Client: How does an antibody grip a surface where exposed charges sit beside greasy side chains? My target comes from Thermoplasma acidophilum DNA topoisomerase 1.

Target sequence: FRIIIAEKADAGRRIAYFLSGGQVKSHRAKGTSYLEFEYNGSKTYLIPLSGHIVEADFESGYSDWNKIDLSDLIDARIVKNIKNKVAYQTLQAFRGKVEEIVIATDYDREGELIGVEALDIIKEGKEEIRRAKFSAL

Starting Fv, numbered sequentially along each chain: VH: EVQLVQSGAEVKKPGATVKISCKVSGYTFTDYYIHWVQQAPGKGLEWMGRVDPYSGETYYNQKFKDKATITADKSTDTAYMELSSLRSEDTAVYFCATEPWLRGYFDYWGQGTLVTVSS VL: DIQMTQSPSSVSASVGDRVTITCKASQDISSWVAWYQQKPGKAPKLLIYAASSLQSGVPSRFSGSGSGTDFTLTISSLQPEDFATYYCQQANSYTFGGGTKVEIK

Backbone model:
């Protein structure tokens, strides 16, 4: 089946509605959120994101700025923290199960970065990956 | 069975505040957006805004952005709308309604709450 | 904003008549239209979603059609309980049409 990655919930709904003619199922359970519909005879799932899924931070133990000597920050390791838990868990639930991934985030720097974040979580390397623009939305 | 039960009618003076409740039963509260819709006497329906009870996120019709505050309490399965600085043109029936998350239409409606603003 | 222009504003009809109500969107909205029935003193009731999909429990005499900008609600044989006001609504930003009152002739 196909996965479509959208940048926002309302944008995702507009894409799903456009492709399906309004025959959409919505799913919210166990920390996941996605839309389900048929398009071109293929089962299609749409995962709406709400901005960045991960963010850079320091390891724990370096997060209290009032207690950290600035020289210690030079040695701190930078890690990626989950910023959007629902998006992350939804993408992980689909990891390794899809034939095609369509990135439908906004055509700007922020949207490209969000798309890359989603791909890093969901792809295993066998998927067909496409970039799409839904200008009528 | 799904039910939306709204608080009772209110009579207010200009400048007052009113808070209307909408208690939901018969489904998973966080699976639906909760919307509010105004109907002035003898007039049509006008969408005011929504809340996602799952995240607390809200979106407002620009016309009502400074008039209405919409909230949800998932511990009691109740949505609220507060109307501030009431004026006579705010006299209307106010409905709550459910949208299955992101489906775009309103499948269940409350009975409506009449708010009357009179000097 | 997407405007929904609904016509006529009222129609007088007899039981058994075919009634047609139209909505026109200010821009292409695909099939993102719902239709509601509202009786005096009552909440609206969903009839049609996605332009043509009948809501569960709604009689088959109600049908919807259209795509793009022009949408129609049809009542094939008007019944006494169908005298009400009907609203279209576009699903993208939740704009309602102005309503159509169906009255007894």
């Amino acid at each position: 089946f196909r996965i479509i990655i959208a940048e926002k919930a309302d944008a995702g709904r507009r894409i799903a509605y456009f492709l399906s003619g309004g025959q959409v199922k919505s799913h919210r359970a166990k920390g996941t959120s996605y839309l389900e519909f048929e398009y071109n005879g293929s089962k299609t799932y749409l995962i709406p994101l709400s901005g960045h899924i991960v963010e850079a931070d320091f390891e724990s133990g370096y997060s209290d700025w009032n207690k950290i000597d600035l020289s210690d920050l030079i040695d701190a390791r930078i890690v990626k923290n989950i910023k959007n838990k629902v998006a992350y868990q939804t993408l992980q639930a689909f990891r390794g199960k899809v034939e095609e991934i369509v990135i439908a985030t906004d055509y700007d720097r922020e949207g490209e970065l969000i798309g890359v974040e989603a791909l890093d979580i969901i792809k295993e390397g066998k998927e067909e990956i496409r970039r799409a623009k839904f200008s009528a939305l | 069975e799904v039910q939306l039960v709204q608080s009772g009618a209110e009579v207010k003076k200009p400048g007052a505040t009113v808070k209307i409740s909408c208690k939901v039963s018969g489904y998973t509260f966080t699976d639906y957006y909760i919307h509010w819709v105004q109907q002035a006497p003898g007039k049509g329906l006008e969408w005011m805004g929504r809340v996602d009870p799952y995240s607390g996120e809200t979106y407002y019709n620009q016309k009502f952005k400074d008039k209405a505050t919409i909230t949800a309490d998932k511990s009691t399965d109740t949505a609220y709308m507060e109307l501030s600085s009431l004026r006579s043109e705010d006299t209307a029936v106010y409905f709550c309604a459910t949208e299955p998350w992101l489906r775009g239409y309103f499948d269940y409606w409350g009975q409506g709450t009449l708010v009357t603003v009179s000097s | 904003d997407i405007q929904m222009t609904q016509s006529p504003s009222s129609v007088s009809a007899s039981v058994g008549d075919r009634v047609t109500i139209t909505c026109k969107a200010s821009q292409d909205i695909s099939s993102w239209v719902a239709w509601y029935q509202q009786k005096p003193g009552k909440a609206p009731k969903l009839l049609i979603y996605a332009a043509s999909s009948l809501q569960s429990g709604v009689p088959s005499r109600f049908s919807g059609s259209g795509s793009g900008t022009d949408f129609t609600l049809t009542i094939s044989s008007l019944q006494p309980e169908d005298f009400a006001t009907y609203y279209c609504q576009q699903a993208n930003s939740y704009t309602f049409g102005g309503g159509t009152k169906v009255e007894i002739k």

Consultant: It has to repay every charge it takes away from water, while also fitting the surface. Every structure and binding effect here is a computer prediction, not a measurement.

Client: What do light S30Y and W32H, both in CDR-L1, do?

Consultant: They are expected to hurt. Neither this mutant nor the start settles into a reliable position on the target, so contacts cannot say why. The start remains the incumbent, our best design so far.

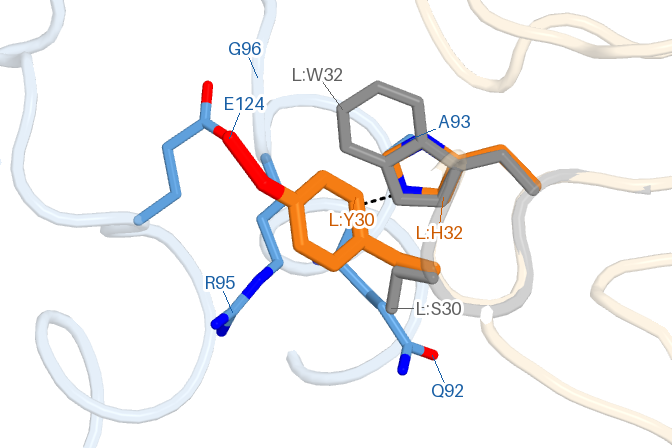
Light S30Y and W32H near target Gln92, Arg95 and Glu124, with the old binder overlaid on the new pose, old side chains gray, new ones orange and target residues blue. Only one of the repeated predictions is pictured each time, with dashes for its possible hydrogen bonds; the text follows the consensus of the predictions, so the two can differ.

Client: And light W32Y with N92D?

Consultant: This pair is expected to help, and the mutant becomes the incumbent. A defined interface appears: light Tyr32 hydrogen-bonds to target Arg13 and rests against it and Tyr17. In CDR-L3, light Asp92 forms a salt bridge with target Arg14 and a backbone hydrogen bond to Arg13. A polar ring and an acid plausibly suit this basic helix, though their contributions cannot be separated.

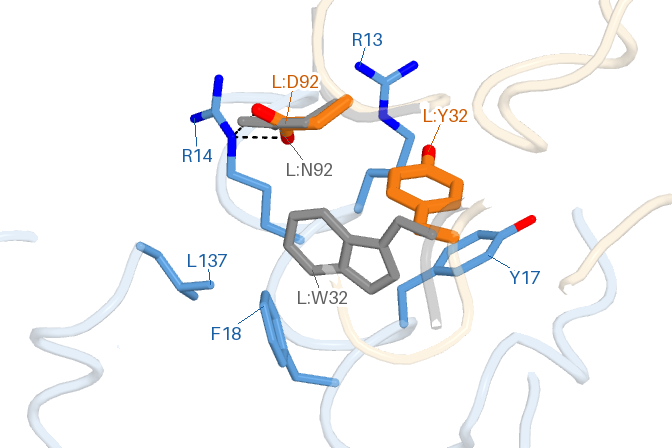
Light W32Y and N92D with target Arg13, Arg14 and Tyr17.

Client: Suppose we add heavy L102E and light D28G, S31Y and Y32V?

Consultant: That is expected to hurt badly. In the incumbent, heavy Leu102 of CDR-H3 nestles against target Ala9, Arg13 and Leu35, while light Asp28 and Ser31 only graze the surface. The mutant cannot be placed reliably. A charge in that partly greasy spot may be costly, as may losing the ring and hydroxyl of light Tyr32.

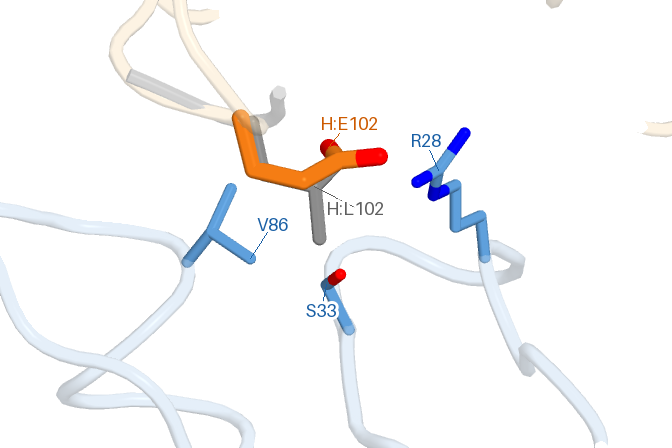
Heavy L102E, overlaid on the new pose, with target Arg28, Ser33 and Val86.

Client: What about heavy T98R with light Y32W and A91S?

Consultant: They are expected to hurt, though with some doubt. Light Trp32 lies against target Tyr17 and Gly22 but lacks tyrosine's hydrogen bond to Arg13. That arginine gains a backbone hydrogen bond from light Ser91 and a salt bridge from light Asp92, apparently without net benefit. Heavy position 98 makes no lasting contact either way.

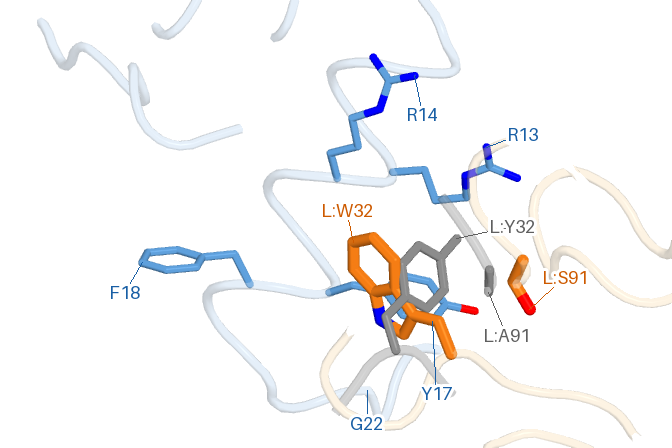
Light Y32W and A91S with target Arg13, Tyr17 and Gly22.

Client: And light Y32W alongside light D92Y and heavy Y54E?

Consultant: Little change is expected, so the incumbent stays. Light Trp32 leans on target Arg14 and Tyr17, without the Arg13 hydrogen bond. Light Tyr92 loses the salt bridge but keeps the backbone bond and packing. In CDR-H2, heavy Glu54 retains target Val86 and releases Arg28. A new hydrogen bond from heavy Arg103 to target Ser26 may offset these losses.

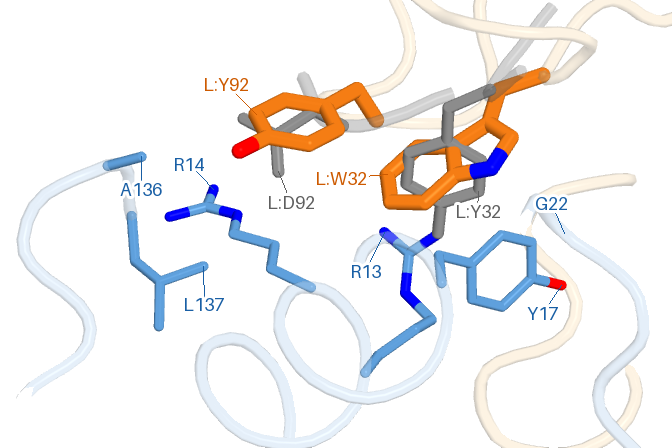
Light Y32W and D92Y with target Arg13, Arg14 and Tyr17.

Client: How does heavy G104D fare with light Y32W, A91Y and D92E?

Consultant: The set is expected to hurt severely, and no dependable pose remains. Heavy Gly104 and light Ala91 both brush target Arg13 in the incumbent, so larger side chains may crowd it. With four substitutions together, that is only an inference.

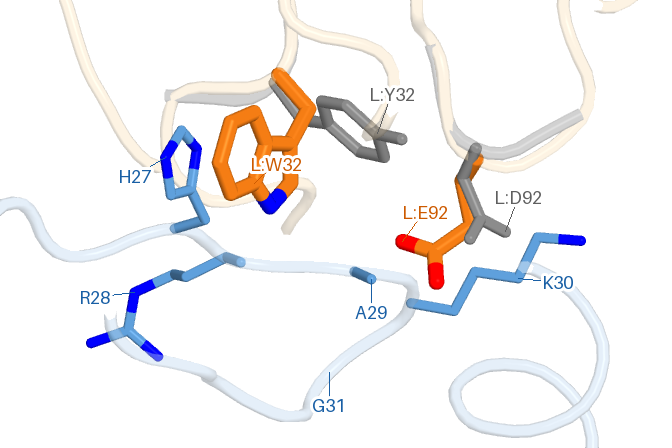
Light Y32W and D92E, overlaid on the new pose, with target His27, Arg28 and Lys30.

Client: Consider heavy S55D, Y59R and T98R with light S30R and A91S.

Consultant: These are expected to help, and all five enter the incumbent. Heavy Tyr59 only skims target Asp10, whereas Arg59 forms a salt bridge with it, perhaps outweighing repulsion from nearby target Arg13 and Arg14. Heavy Arg103 trades a hydrogen bond to target Val24 for bonds to Ser26. Light position 30 still meets target Phe18, and the other substituted residues contact little or nothing.

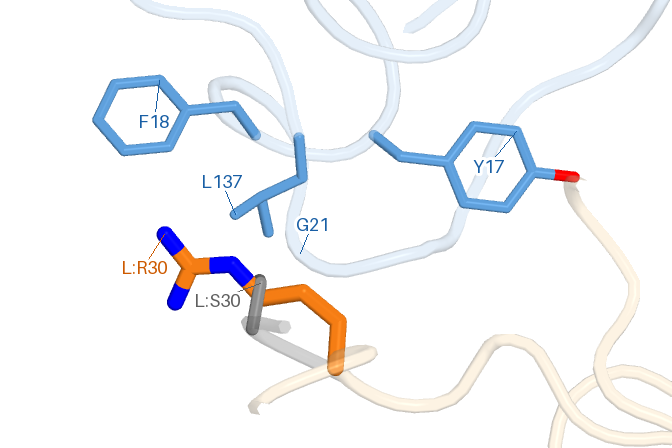
Light S30R with target Tyr17, Phe18 and Gly21.

Client: What follows from heavy R59Y, N61A and K65Q?

Consultant: They are expected to hurt. Heavy Tyr59 gives up the salt bridge to target Asp10. The other two are framework positions with no stable contact before or after, so the lost bridge is the likeliest cause.

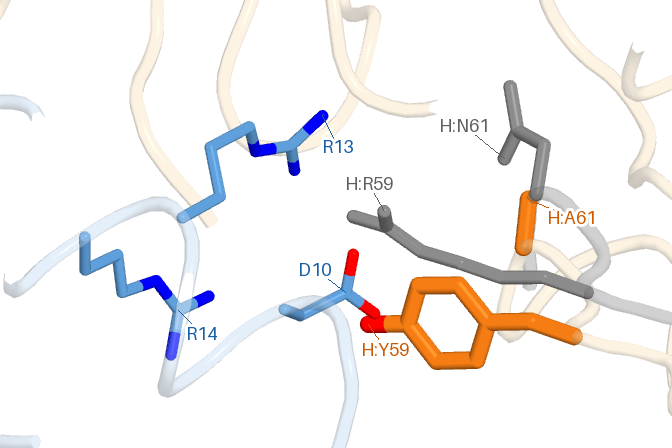
Heavy R59Y and N61A with target Asp10, Arg13 and Arg14.

Client: And heavy R59Y paired with L102F?

Consultant: That pairing is expected to hurt a great deal. The mutant has no trustworthy placement. Since the previous one holds its pose with heavy Tyr59, I suspect phenylalanine fits poorly where leucine meets target Ala9 and Leu35.

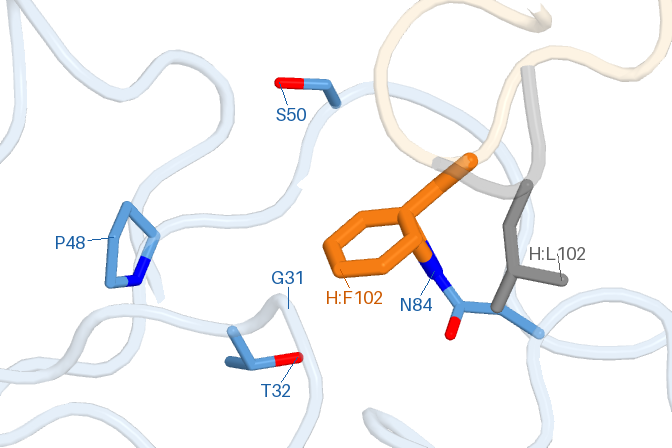
Heavy L102F, overlaid on the new pose, with target Thr32, Pro48 and Ser50.

Client: Back in CDR-L1, what of light R30Y and S31N?

Consultant: Together they are expected to help, and both join the incumbent. Light Tyr30 lies against target Tyr17 and Gly21, replacing arginine's contact with Phe18. Light Ser31 hardly reaches target Gly21, but Asn31 hydrogen-bonds to the backbone of Gly22. Glycines leave their backbone accessible, which may suit a flat ring and an amide. The gain comes despite heavy Glu99 and light Tyr94 losing polar contacts with target Arg13.

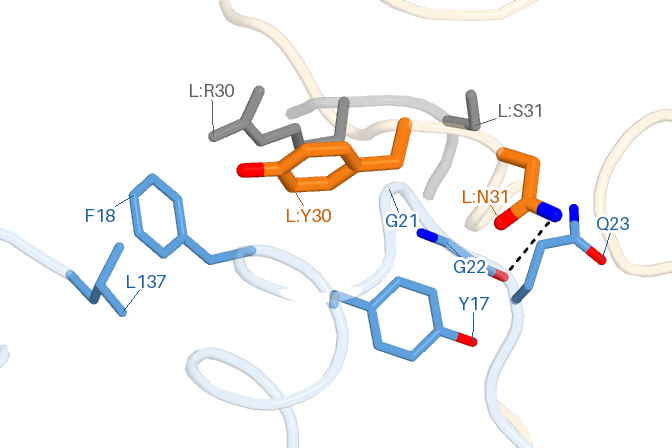
Light R30Y and S31N with target Tyr17, Gly21 and Gly22.

Client: What if two acids go, through heavy D55S and E57S?

Consultant: No real difference is expected, and the incumbent stands. Heavy Asp55 just grazes target Ser50, while heavy Glu57 and both new serines lack persistent contacts, so there seems little to lose.

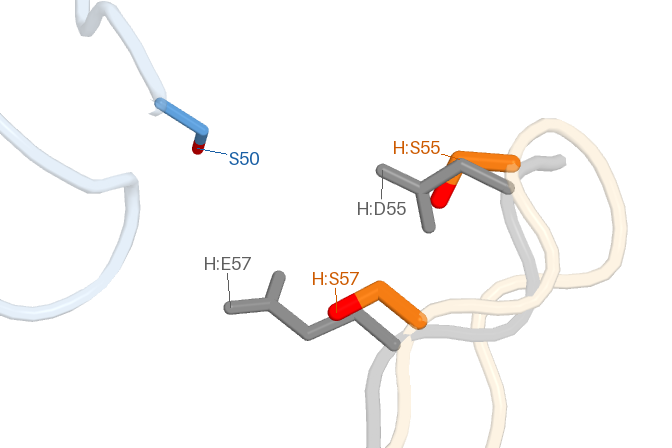
Heavy D55S and E57S with target Ser50.

Client: And heavy D55S with light Q27E and D92E?

Consultant: Predicted binding stays about level, so none is kept. Light Glu92 bridges target Arg13 and Arg14, as Asp92 does in the incumbent, suggesting either length of acid serves. Neither of the other new residues engages the target.

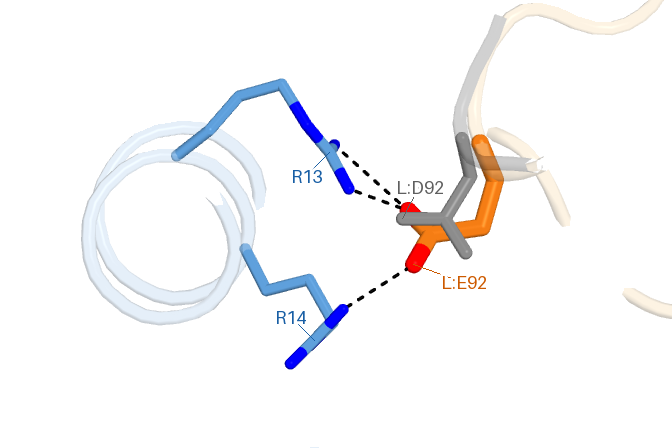
Light D92E with target Arg13 and Arg14.

Client: How about heavy D55S and E57D with light A50S?

Consultant: This mutant is expected neither to help nor to hurt. None of the new side chains holds a contact. Heavy Glu99 regains its salt bridge to target Arg13, without evident benefit.

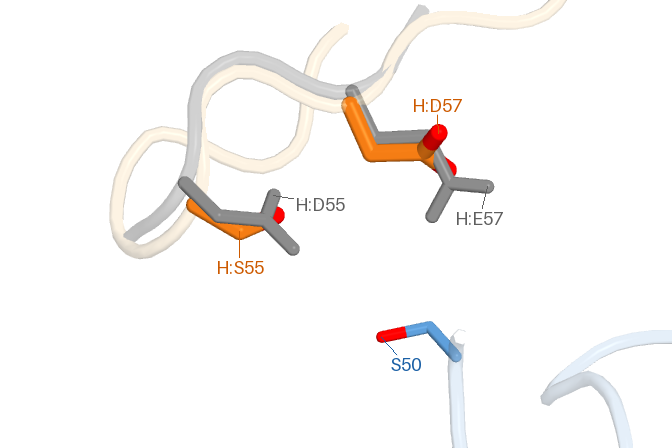
Heavy D55S and E57D with target Ser50.

Client: And heavy D55S and Y108S with light A50Y?

Consultant: The expected effect is again neutral. Light Tyr50 in CDR-L2 reaches target Tyr17 and Val24, unlike alanine, but only glancingly. Both new heavy serines stay clear of steady contact.

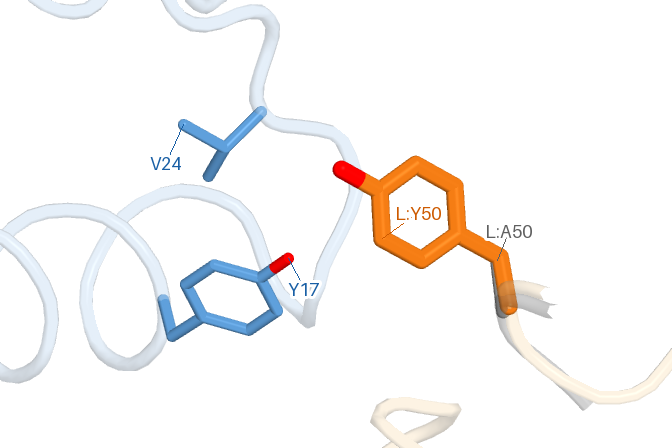
Light A50Y with target Tyr17 and Val24.

Client: Which design comes out best overall?

Consultant: The incumbent, carrying heavy S55D, Y59R and T98R and light S30Y, S31N, W32Y, A91S and N92D. It is predicted to bind far better than the start, with moderate confidence in the interface.

Final sequence: VH: EVQLVQSGAEVKKPGATVKISCKVSGYTFTDYYIHWVQQAPGKGLEWMGRVDPYDGETRYNQKFKDKATITADKSTDTAYMELSSLRSEDTAVYFCAREPWLRGYFDYWGQGTLVTVSS VL: DIQMTQSPSSVSASVGDRVTITCKASQDIYNYVAWYQQKPGKAPKLLIYAASSLQSGVPSRFSGSGSGTDFTLTISSLQPEDFATYYCQQSDSYTFGGGTKVEIK

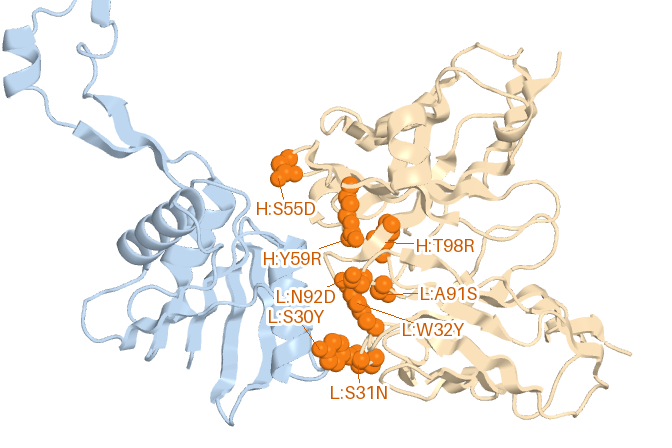
The whole final complex, with the target pale blue, the binder pale orange and side chains that differ from the start as orange spheres.

Client: So what does this target want from a binder?

Consultant: The predictions favor matching its helix charge by charge: heavy Arg50 and Arg59 at target Asp10, and an acid at light 92 for target Arg13 and Arg14, though tyrosine is tolerated there in one combination. They favor light Tyr32 at target Arg13 and Tyr17, with light Tyr30 and Asn31 along the glycine loop.

On the target's strands, heavy Trp101 supplies broad aromatic packing, heavy Arg103 bonds to Ser26 and heavy Asp52 pairs with Arg28, although no mutant tests those three. Heavy 102 appears best left as leucine. The predictions disfavor combinations that put an acid or a ring there, shrink light 32 to valine, or add bulk at heavy 104 and light 91. Varying heavy 55 and 57 or light 50, at the rim, is expected to offer little.